# Substitutions in an antibody Fv against nucleoid-associated protein DD394_05130

The Fv covers an acidic surface of the bacterial nucleoid-associated protein DD394_05130, where an aspartate-rich loop leads into a helix bearing both carboxylates and aliphatic side chains. All structures and binding changes described here are computed predictions, not laboratory measurements.

Target: MQRQIMKQMQKMQNDLASAQKELESATVEGVAGGGAVKVVVTGAQIVKSISISKDAVDPDDMGVLEDLVLVAINDGLEKSRELSSNRMGRVAAGLNLPPGLF

Starting design: VH: EVQLVESGGGLVKPGGSLRLSCAASGFTFDIYSMHWVRQAPGKGLEWVSSIRTVSGKIYYADSVKGRFTISRDNSGNSLFLQMNSLRVEDTAVYYCARVNFGFKGGKLTSYLDNWGQGTLVTVSS VL: QSVLTQTPSASGTPGQRVTISCSGSRSNLGSRAAYWFQQFPGAAPQLLIYRNNNRASGVPARFSGSKSDTSASLAISGLRSEDEAHYYCAARGDDGDSWVFGGGTKVTVL

Co-folded model of the target and the binder:
Amino acid sequence: MQRQIMKQMQKMQNDLASAQKELESATVEGVAGGGAVKVVVTGAQIVKSISISKDAVDPDDMGVLEDLVLVAINDGLEKSRELSSNRMGRVAAGLNLPPGLF
Amino acid sequence: EVQLVESGGGLVKPGGSLRLSCAASGFTFDIYSMHWVRQAPGKGLEWVSSIRTVSGKIYYADSVKGRFTISRDNSGNSLFLQMNSLRVEDTAVYYCARVNFGFKGGKLTSYLDNWGQGTLVTVSS
Amino acid sequence: QSVLTQTPSASGTPGQRVTISCSGSRSNLGSRAAYWFQQFPGAAPQLLIYRNNNRASGVPARFSGSKSDTSASLAISGLRSEDEAHYYCAARGDDGDSWVFGGGTKVTVL
């Protein structure tokens, strides 16, 4: 009984570490303005890069660019959360745990 | 169909208050910056205030700073203007207007594309 | 007194060309695009021209805009009775988000 519990705990630690490592290197893309602003976000919620089309700039209204960047970042972060939730859901399923524990 | 409908105008004495509302329909309200523009009877257009959608940044004309407060309720598709310490010179038709943006001719452009019909505010003794 | 100065009135007969001028400064029309709005009596303004010379959706080709240095112009070719309205030029302000309007030009069709 104690040996079985220790094995389950070690498997959980290994599965979580593997999932976290995968998420650190996985990426998703947030977009706004029909692709005029693109943001790359890791599965670990790190914004990696931003790409802005020159045509996405109205010098008479810089606030539109600011809003597009915010939209793209939030889109990328939401996709990153979905990626993380799905990956951690597979860990929970392998351990017979509810998906919402992570 | 884009629609903007202002309400809350009326007659008020100097020093009084009014709250204007603008009900939006036919578009995704929470992605557009919204503006108030006014027009005194027989006069031209004067910009009053704006509120950006995502950043929430707020701007006022010098003539109304400290007296007017713009706000929005994105879940209720509504724009508001709280007007305090009203003066006779605030008498005007108040329009709400949407700033749209798009890639016209391959370039981003922002523009006031839709206006409501306006609501009249009269400040008189 | 407006930051953008418009001719106060213009008139023509049907079929004529009418030109409306809008004068600004280096800090507005000299560095920023011009916009034009049409306003019929008792109605809200409507966008006519954006970014100097682009017609808004549904605006007839007889309306054209131009900008040179610190001035903007609106031309109405083939003037029609339904063009009788007030016309306002505008530009974005330098405070981040505001709009600056001209005093307006009343176009009368004789």

Numbering is sequential along each chain and follows no antibody scheme. Binder residues are marked HC (heavy chain) or LC (light chain); unmarked residues belong to the target.

In the starting model, HC Arg52 forms salt bridges with Asp61 and Asp67, HC Lys57 with Glu66, LC Arg51 with Asp58, and LC Arg92 with Asp61. HC Val54, HC Phe101, HC Phe103 and HC Leu108 supply nonpolar contacts. Each candidate is built on, and compared with, the best design so far, called the working design.

## HC T53K, F101Y, Y111I and LC D95N

With HC T53K, F101Y and Y111I plus LC D95N, the modelled interface improves. HC Phe101 lay against Val64 and Leu68; tyrosine keeps the Val64 contact and hydrogen-bonds to Asp61. The other new residues make no persistent target contact, although HC Lys53 and LC Asn95 make the binder's charge more positive, which may suit this surface.

Elsewhere, HC Ile31 gains contact with Asp67 and Leu68, and HC Val54 with Val71, while HC Ser110 loses its backbone bond to Asp58 and its packing against Asp61. No substitution can be credited alone, and all four enter the working design.

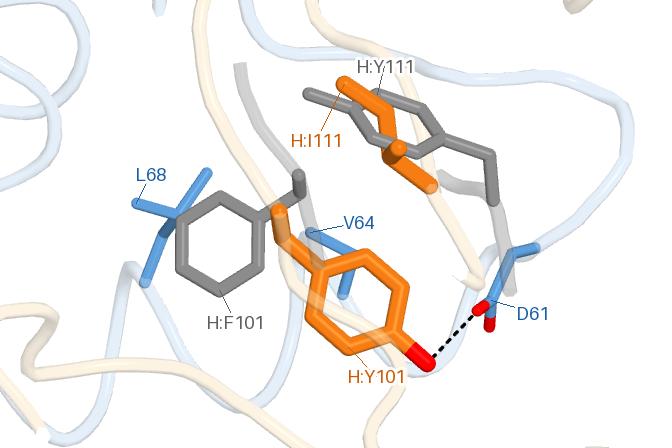
HC F101Y and Y111I are shown with Asp61, Val64 and Leu68, with old side chains gray, new ones orange and target residues blue. These views use one predicted model apiece and draw its polar contacts as dashes; the text counts only contacts that most of the models share.

## HC G106D and LC R92S

Pairing HC G106D with LC R92S is predicted to impair binding severely. LC Arg92 lay against Asp60 and paired with Asp61, while HC Gly106 grazed Asp55. The candidate cannot be placed reliably, so its contacts are unknown, but removing a cation and adding an anion both plausibly work against an acidic site.

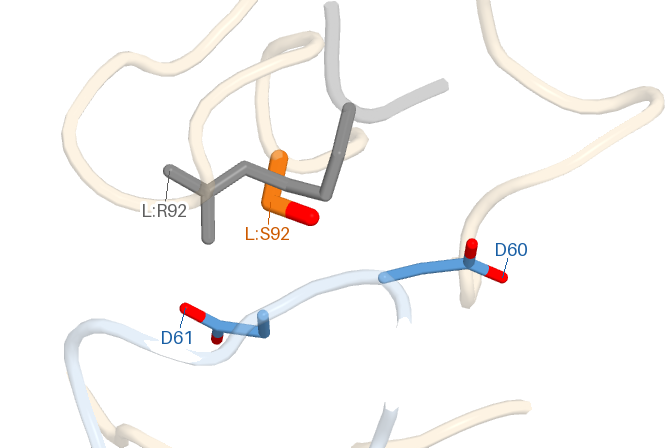
LC R92S is shown with Asp60 and Asp61.

## HC Y101H, F103L, G106D and LC A33G

The modelled interface deteriorates sharply with HC Y101H, F103L and G106D plus LC A33G, leaving no dependable binding geometry. Smaller residues may not reproduce the bond from HC Tyr101 to Asp61 or the contacts of HC Phe103 with Gly33, Ala36 and Asp55. Glycine could also loosen the backbone through which LC Ala33 bonds to Asp60, and HC Asp106 again adds negative charge.

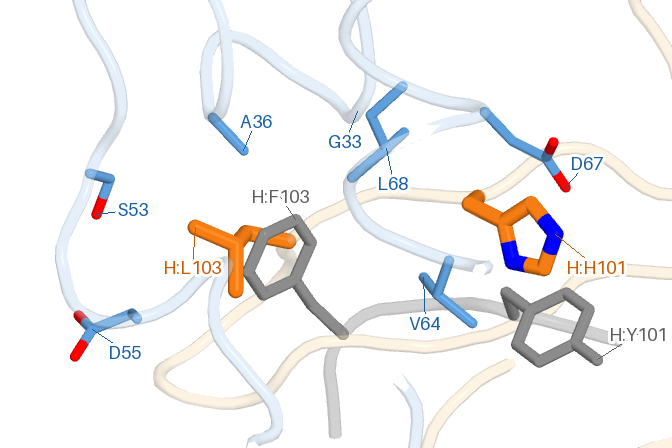
HC F103L and Y101H are shown with target residues including Gly33, Ala36, Asp55 and Val64.

## HC Y101I and LC R92K, G96N, D97N

HC Y101I with LC R92K, G96N and D97N is predicted to impair binding greatly, and the pose becomes uncertain. All four original residues lie near Asp61. Isoleucine cannot supply the tyrosine's hydrogen bond, and lysine keeps arginine's charge without its reach or planar bonding geometry. These changes may outweigh any benefit of neutralizing LC Asp97.

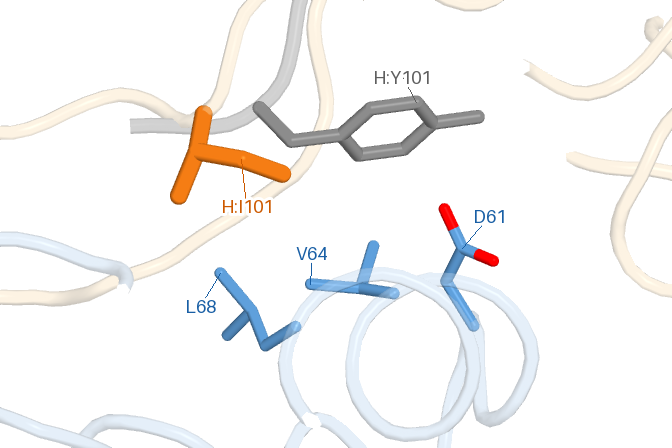
HC Y101I is shown with Asp61, Val64 and Leu68.

## HC I31W

On its own, HC I31W is predicted to impair binding. The isoleucine rested on Asp67, Leu68 and Val71 along the helix. No reliable placement emerges for the candidate, possibly because the indole is too bulky there.

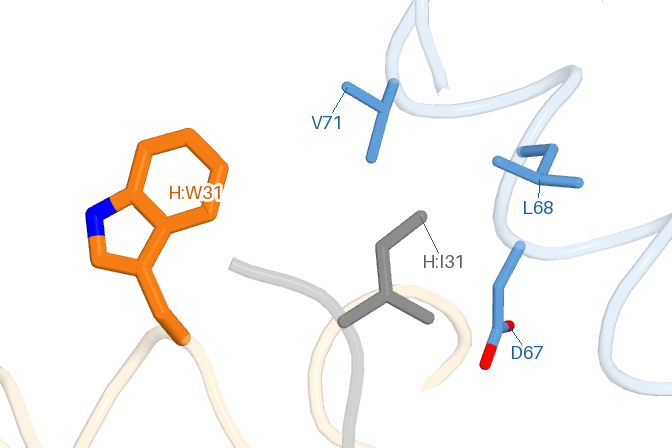
HC I31W, overlaid on the working design's pose, is shown with Asp67, Leu68 and Val71.

## HC S55I, Y101W and LC R32H, A33V

Under HC S55I and Y101W with LC R32H and A33V, the modelled interface deteriorates markedly and has no settled arrangement. LC Arg32 and LC Ala33 both engaged Asp60, where less positive charge and more bulk may fit poorly. Tryptophan lacks the hydroxyl that reached Asp61, and isoleucine enlarges a residue that only skimmed Asp67 and Leu70.

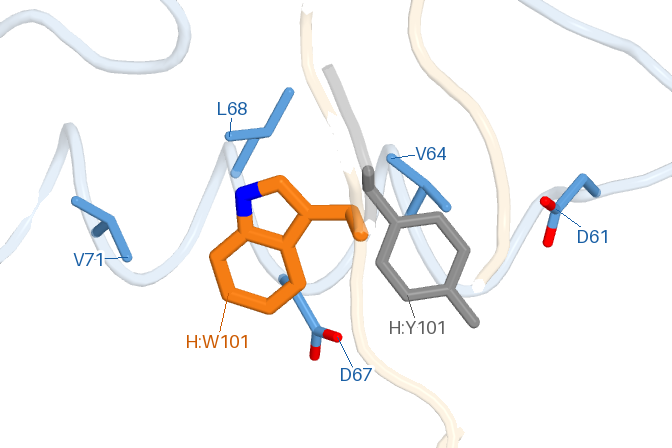
HC Y101W is shown with Asp61, Val64, Asp67, Leu68 and Val71.

## LC D97S

The single substitution LC D97S is predicted to improve binding substantially. The aspartate held a negative charge close to Asp61, whereas serine is neutral and only brushes it, so relief of repulsion is the likely explanation.

CDR-H3 also adjusts: the HC Gly106 backbone bonds to Gly34 and Ser53, HC Phe103 exchanges Ala36 for Leu68, and HC Leu108 leaves Val64. The candidate becomes the working design.

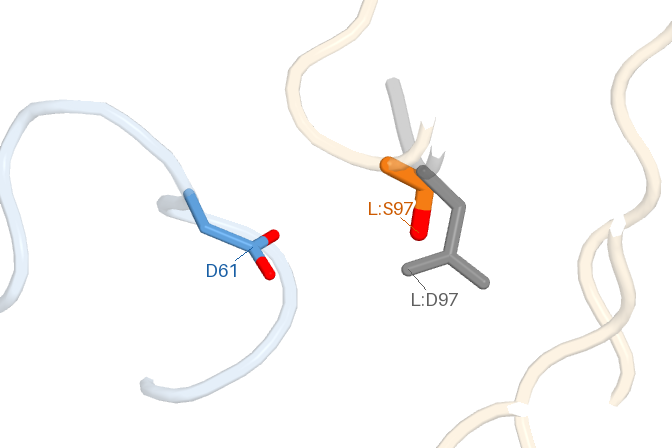
LC D97S is shown with Asp61.

## HC R52N and L108H

Together, HC R52N and L108H are predicted to impair binding heavily, with no trustworthy pose. Asparagine cannot replace the arginine's salt bridges to Asp61 and Asp67. Histidine could in principle retain the backbone bond from HC Leu108 to Asp55, but is a more polar partner for Ala56.

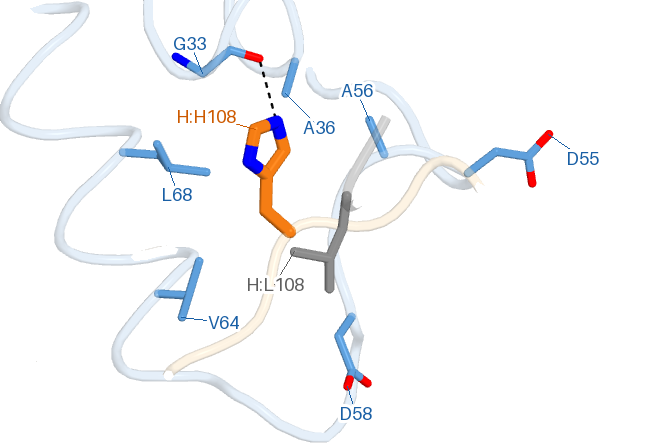
HC L108H is shown with target residues including Asp55, Ala56 and Val64.

## HC I31Y, V54D, G106R, K107Q

With HC I31Y, V54D, G106R and K107Q, the modelled interface deteriorates greatly and its geometry is unresolved. HC Val54 lay against Asp67, Leu70 and Val71, an unfavorable setting for a carboxylate. The other substitutions add bulk by the helix, alter the turn bonded to Gly34 and Ser53, and remove a cation beside Asp55; any could contribute.

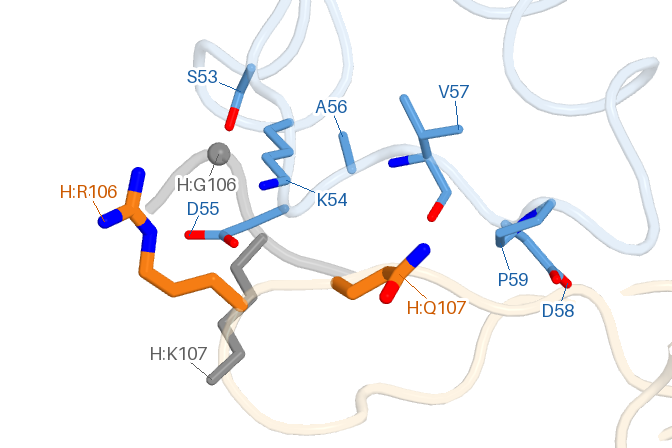
HC G106R and K107Q, overlaid on the working design's pose, are shown with the target segment from Ser53 to Pro59.

## HC G106T and LC R32K

HC G106T with LC R32K leaves the modelled interface essentially unchanged. Threonine gives up the glycine's backbone bonds to Gly34 and Ser53 but contacts Ala36, as HC Phe103 now does too. Lysine preserves both the positive charge and the Asp60 contact. The pair appears tolerated but is not carried forward.

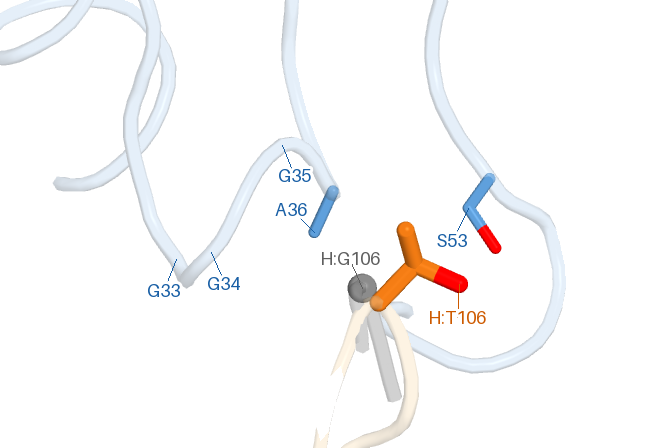
HC G106T is shown with Gly33, Gly34, Gly35, Ala36 and Ser53.

## HC V99E

HC V99E alone is predicted to impair binding severely. The valine has no persistent target contact and the candidate cannot be positioned with confidence, so contacts offer no explanation. Glutamate may disturb the base of CDR-H3 or be repelled by the acidic surface.

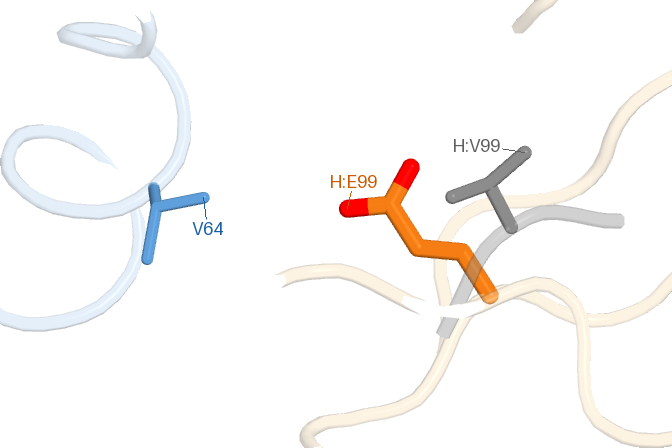
HC V99E is shown with Val64.

## HC Y101R, G105Y, L108N, I111F

The modelled interface deteriorates strongly with HC Y101R, G105Y, L108N and I111F. HC Arg101 keeps the Val64 contact but not the bond to Asp61. HC Asn108 loses the leucine's backbone bond to Asp55 and only skims the stretch from Asp55 to Pro59, while neither new aromatic engages the target steadily.

The pose shifts, taking HC Ile31 off Asp67 and Leu68 and breaking the HC Ser55 backbone bond to Asp67. A new bond from LC Tyr35 to Asp60 evidently does not compensate.

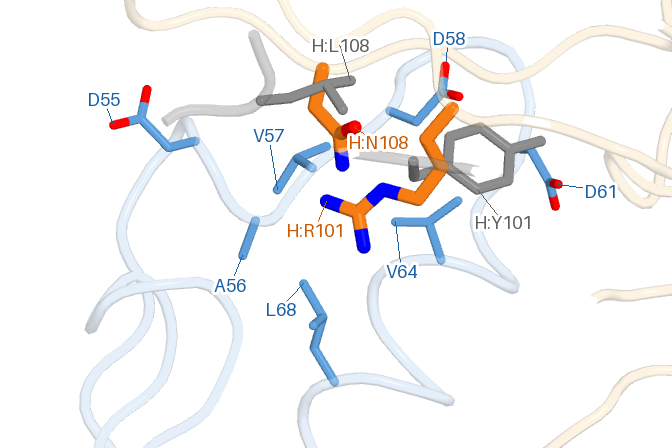
HC L108N and Y101R are shown with target residues including Asp55, Ala56, Asp61 and Val64.

## HC I58T

HC I58T is predicted to impair binding. Neither residue contacts the target steadily, so the effect is presumably indirect. HC Phe103 exchanges Leu68 for Asp55, and HC Gly106 loses its bonds to Gly34 and Ser53, although the contacts do not reveal why.

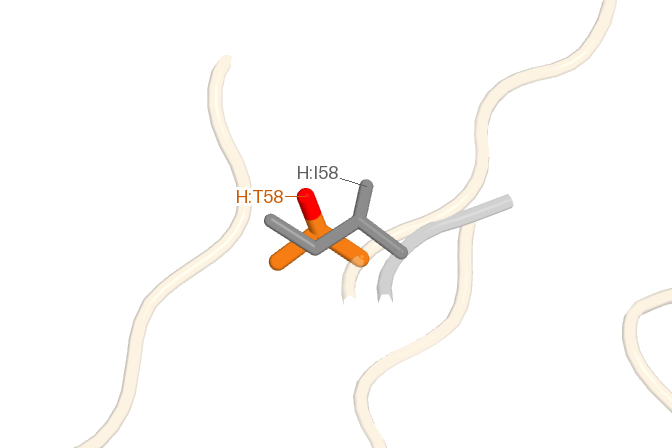
HC I58T is shown with no target residue close enough to be drawn.

## LC R92S

When LC R92S is made alone, the modelled interface deteriorates sharply and no credible pose remains. Serine is too short and lacks the charge to replace the arginine's contact with Asp60 and salt bridge to Asp61. This substitution could therefore suffice to explain the earlier result with HC G106D.

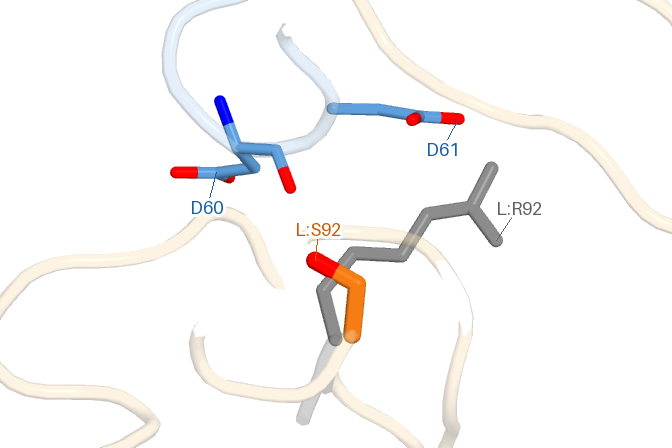
LC R92S, overlaid on the working design's pose, is shown with Asp60 and Asp61.

## HC R52L, K107G, I111Y and LC R92N

Combining HC R52L, K107G and I111Y with LC R92N is predicted to impair binding greatly, and placement is unreliable. Both arginines paired with Asp61 are removed, along with the lysine beside Asp55. Lost charge complementarity is a likelier cause than restoring the starting tyrosine at HC 111, where isoleucine only grazed Asp58.

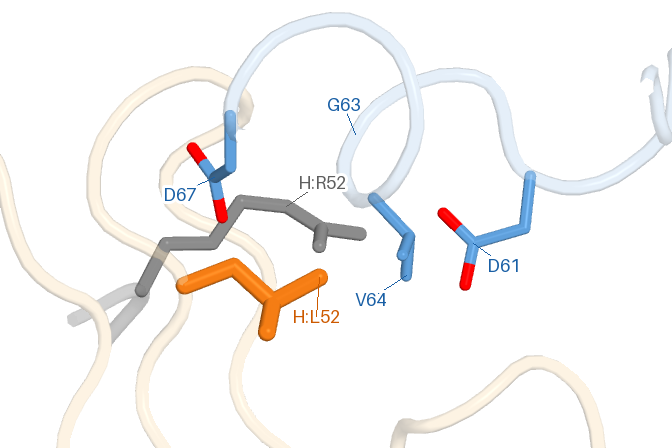
HC R52L is shown with Asp61, Gly63, Val64 and Asp67.

## HC I31A and R52F

For HC I31A with R52F, the modelled interface deteriorates severely, again without a well-defined pose. Alanine offers less surface to Asp67 and Leu68. Phenylalanine might cover Gly63 as the arginine did, but cannot pair with Asp61 or Asp67.

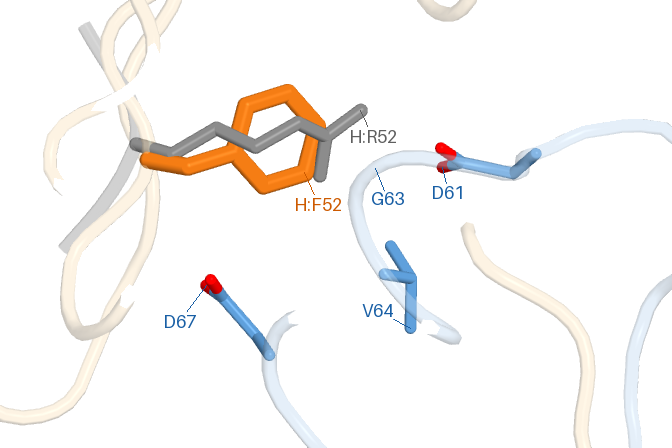
HC R52F is shown with Asp61, Gly63, Val64 and Asp67.

## HC L112T and LC S97P

HC L112T with LC S97P is predicted to improve binding. HC position 112 makes no persistent target contact before or after, and proline, like serine, only brushes Asp61. The contacts do not explain the gain; proline may stiffen CDR-L3 while keeping the position neutral. Both substitutions are carried forward.

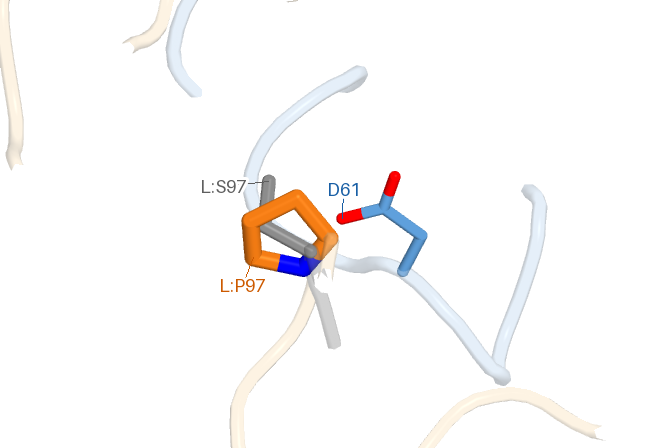
LC S97P is shown with Asp61.

## Final design and target preferences

This last candidate is the best overall, carrying HC T53K, F101Y, Y111I and L112T with LC D95N and D97P relative to the start. Its modelled interface is much improved, although the prediction is only moderately confident.

Final design: VH: EVQLVESGGGLVKPGGSLRLSCAASGFTFDIYSMHWVRQAPGKGLEWVSSIRKVSGKIYYADSVKGRFTISRDNSGNSLFLQMNSLRVEDTAVYYCARVNYGFKGGKLTSITDNWGQGTLVTVSS VL: QSVLTQTPSASGTPGQRVTISCSGSRSNLGSRAAYWFQQFPGAAPQLLIYRNNNRASGVPARFSGSKSDTSASLAISGLRSEDEAHYYCAARGDNGPSWVFGGGTKVTVL

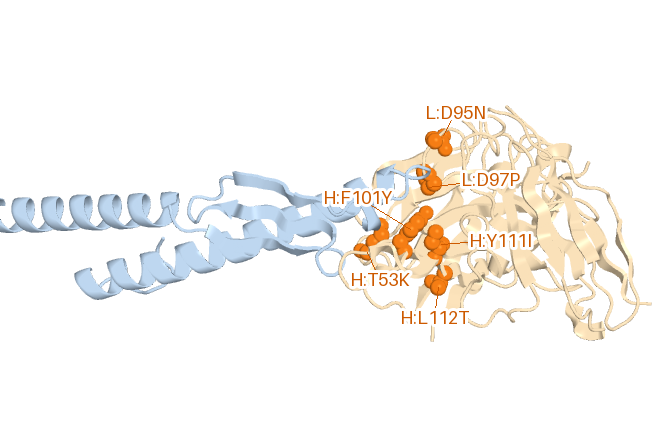
The whole final complex is shown with the target pale blue, the binder pale orange and side chains that differ from the start as orange spheres.

The predictions favor cations and hydrogen-bond donors around the target's carboxylates. HC Arg52, LC Arg92 and HC Tyr101 converge on Asp61, and of these only LC Arg92 is tested in isolation. LC Arg51 pairs with Asp58 and Asp60, HC Lys57 pairs with Glu66, and HC Ser55 bonds to Asp67. Either arginine or lysine appears suitable at LC 32.

The helix's Val64, Leu68, Leu70 and Val71 favor medium-sized aliphatic residues at HC 31 and 54, supported by the rings of HC Tyr101 and HC Phe103. Backbone bonds from HC Leu108 to Asp55 and from LC Ala33 to Asp60 hold the acidic loop.

The predictions favor a neutral residue at LC 97 and disfavor an acid there or at HC 99, tryptophan at HC 31, and removal of the arginines facing Asp61. They also favor retaining HC Val99 and HC Ile58, even though neither contacts the target steadily.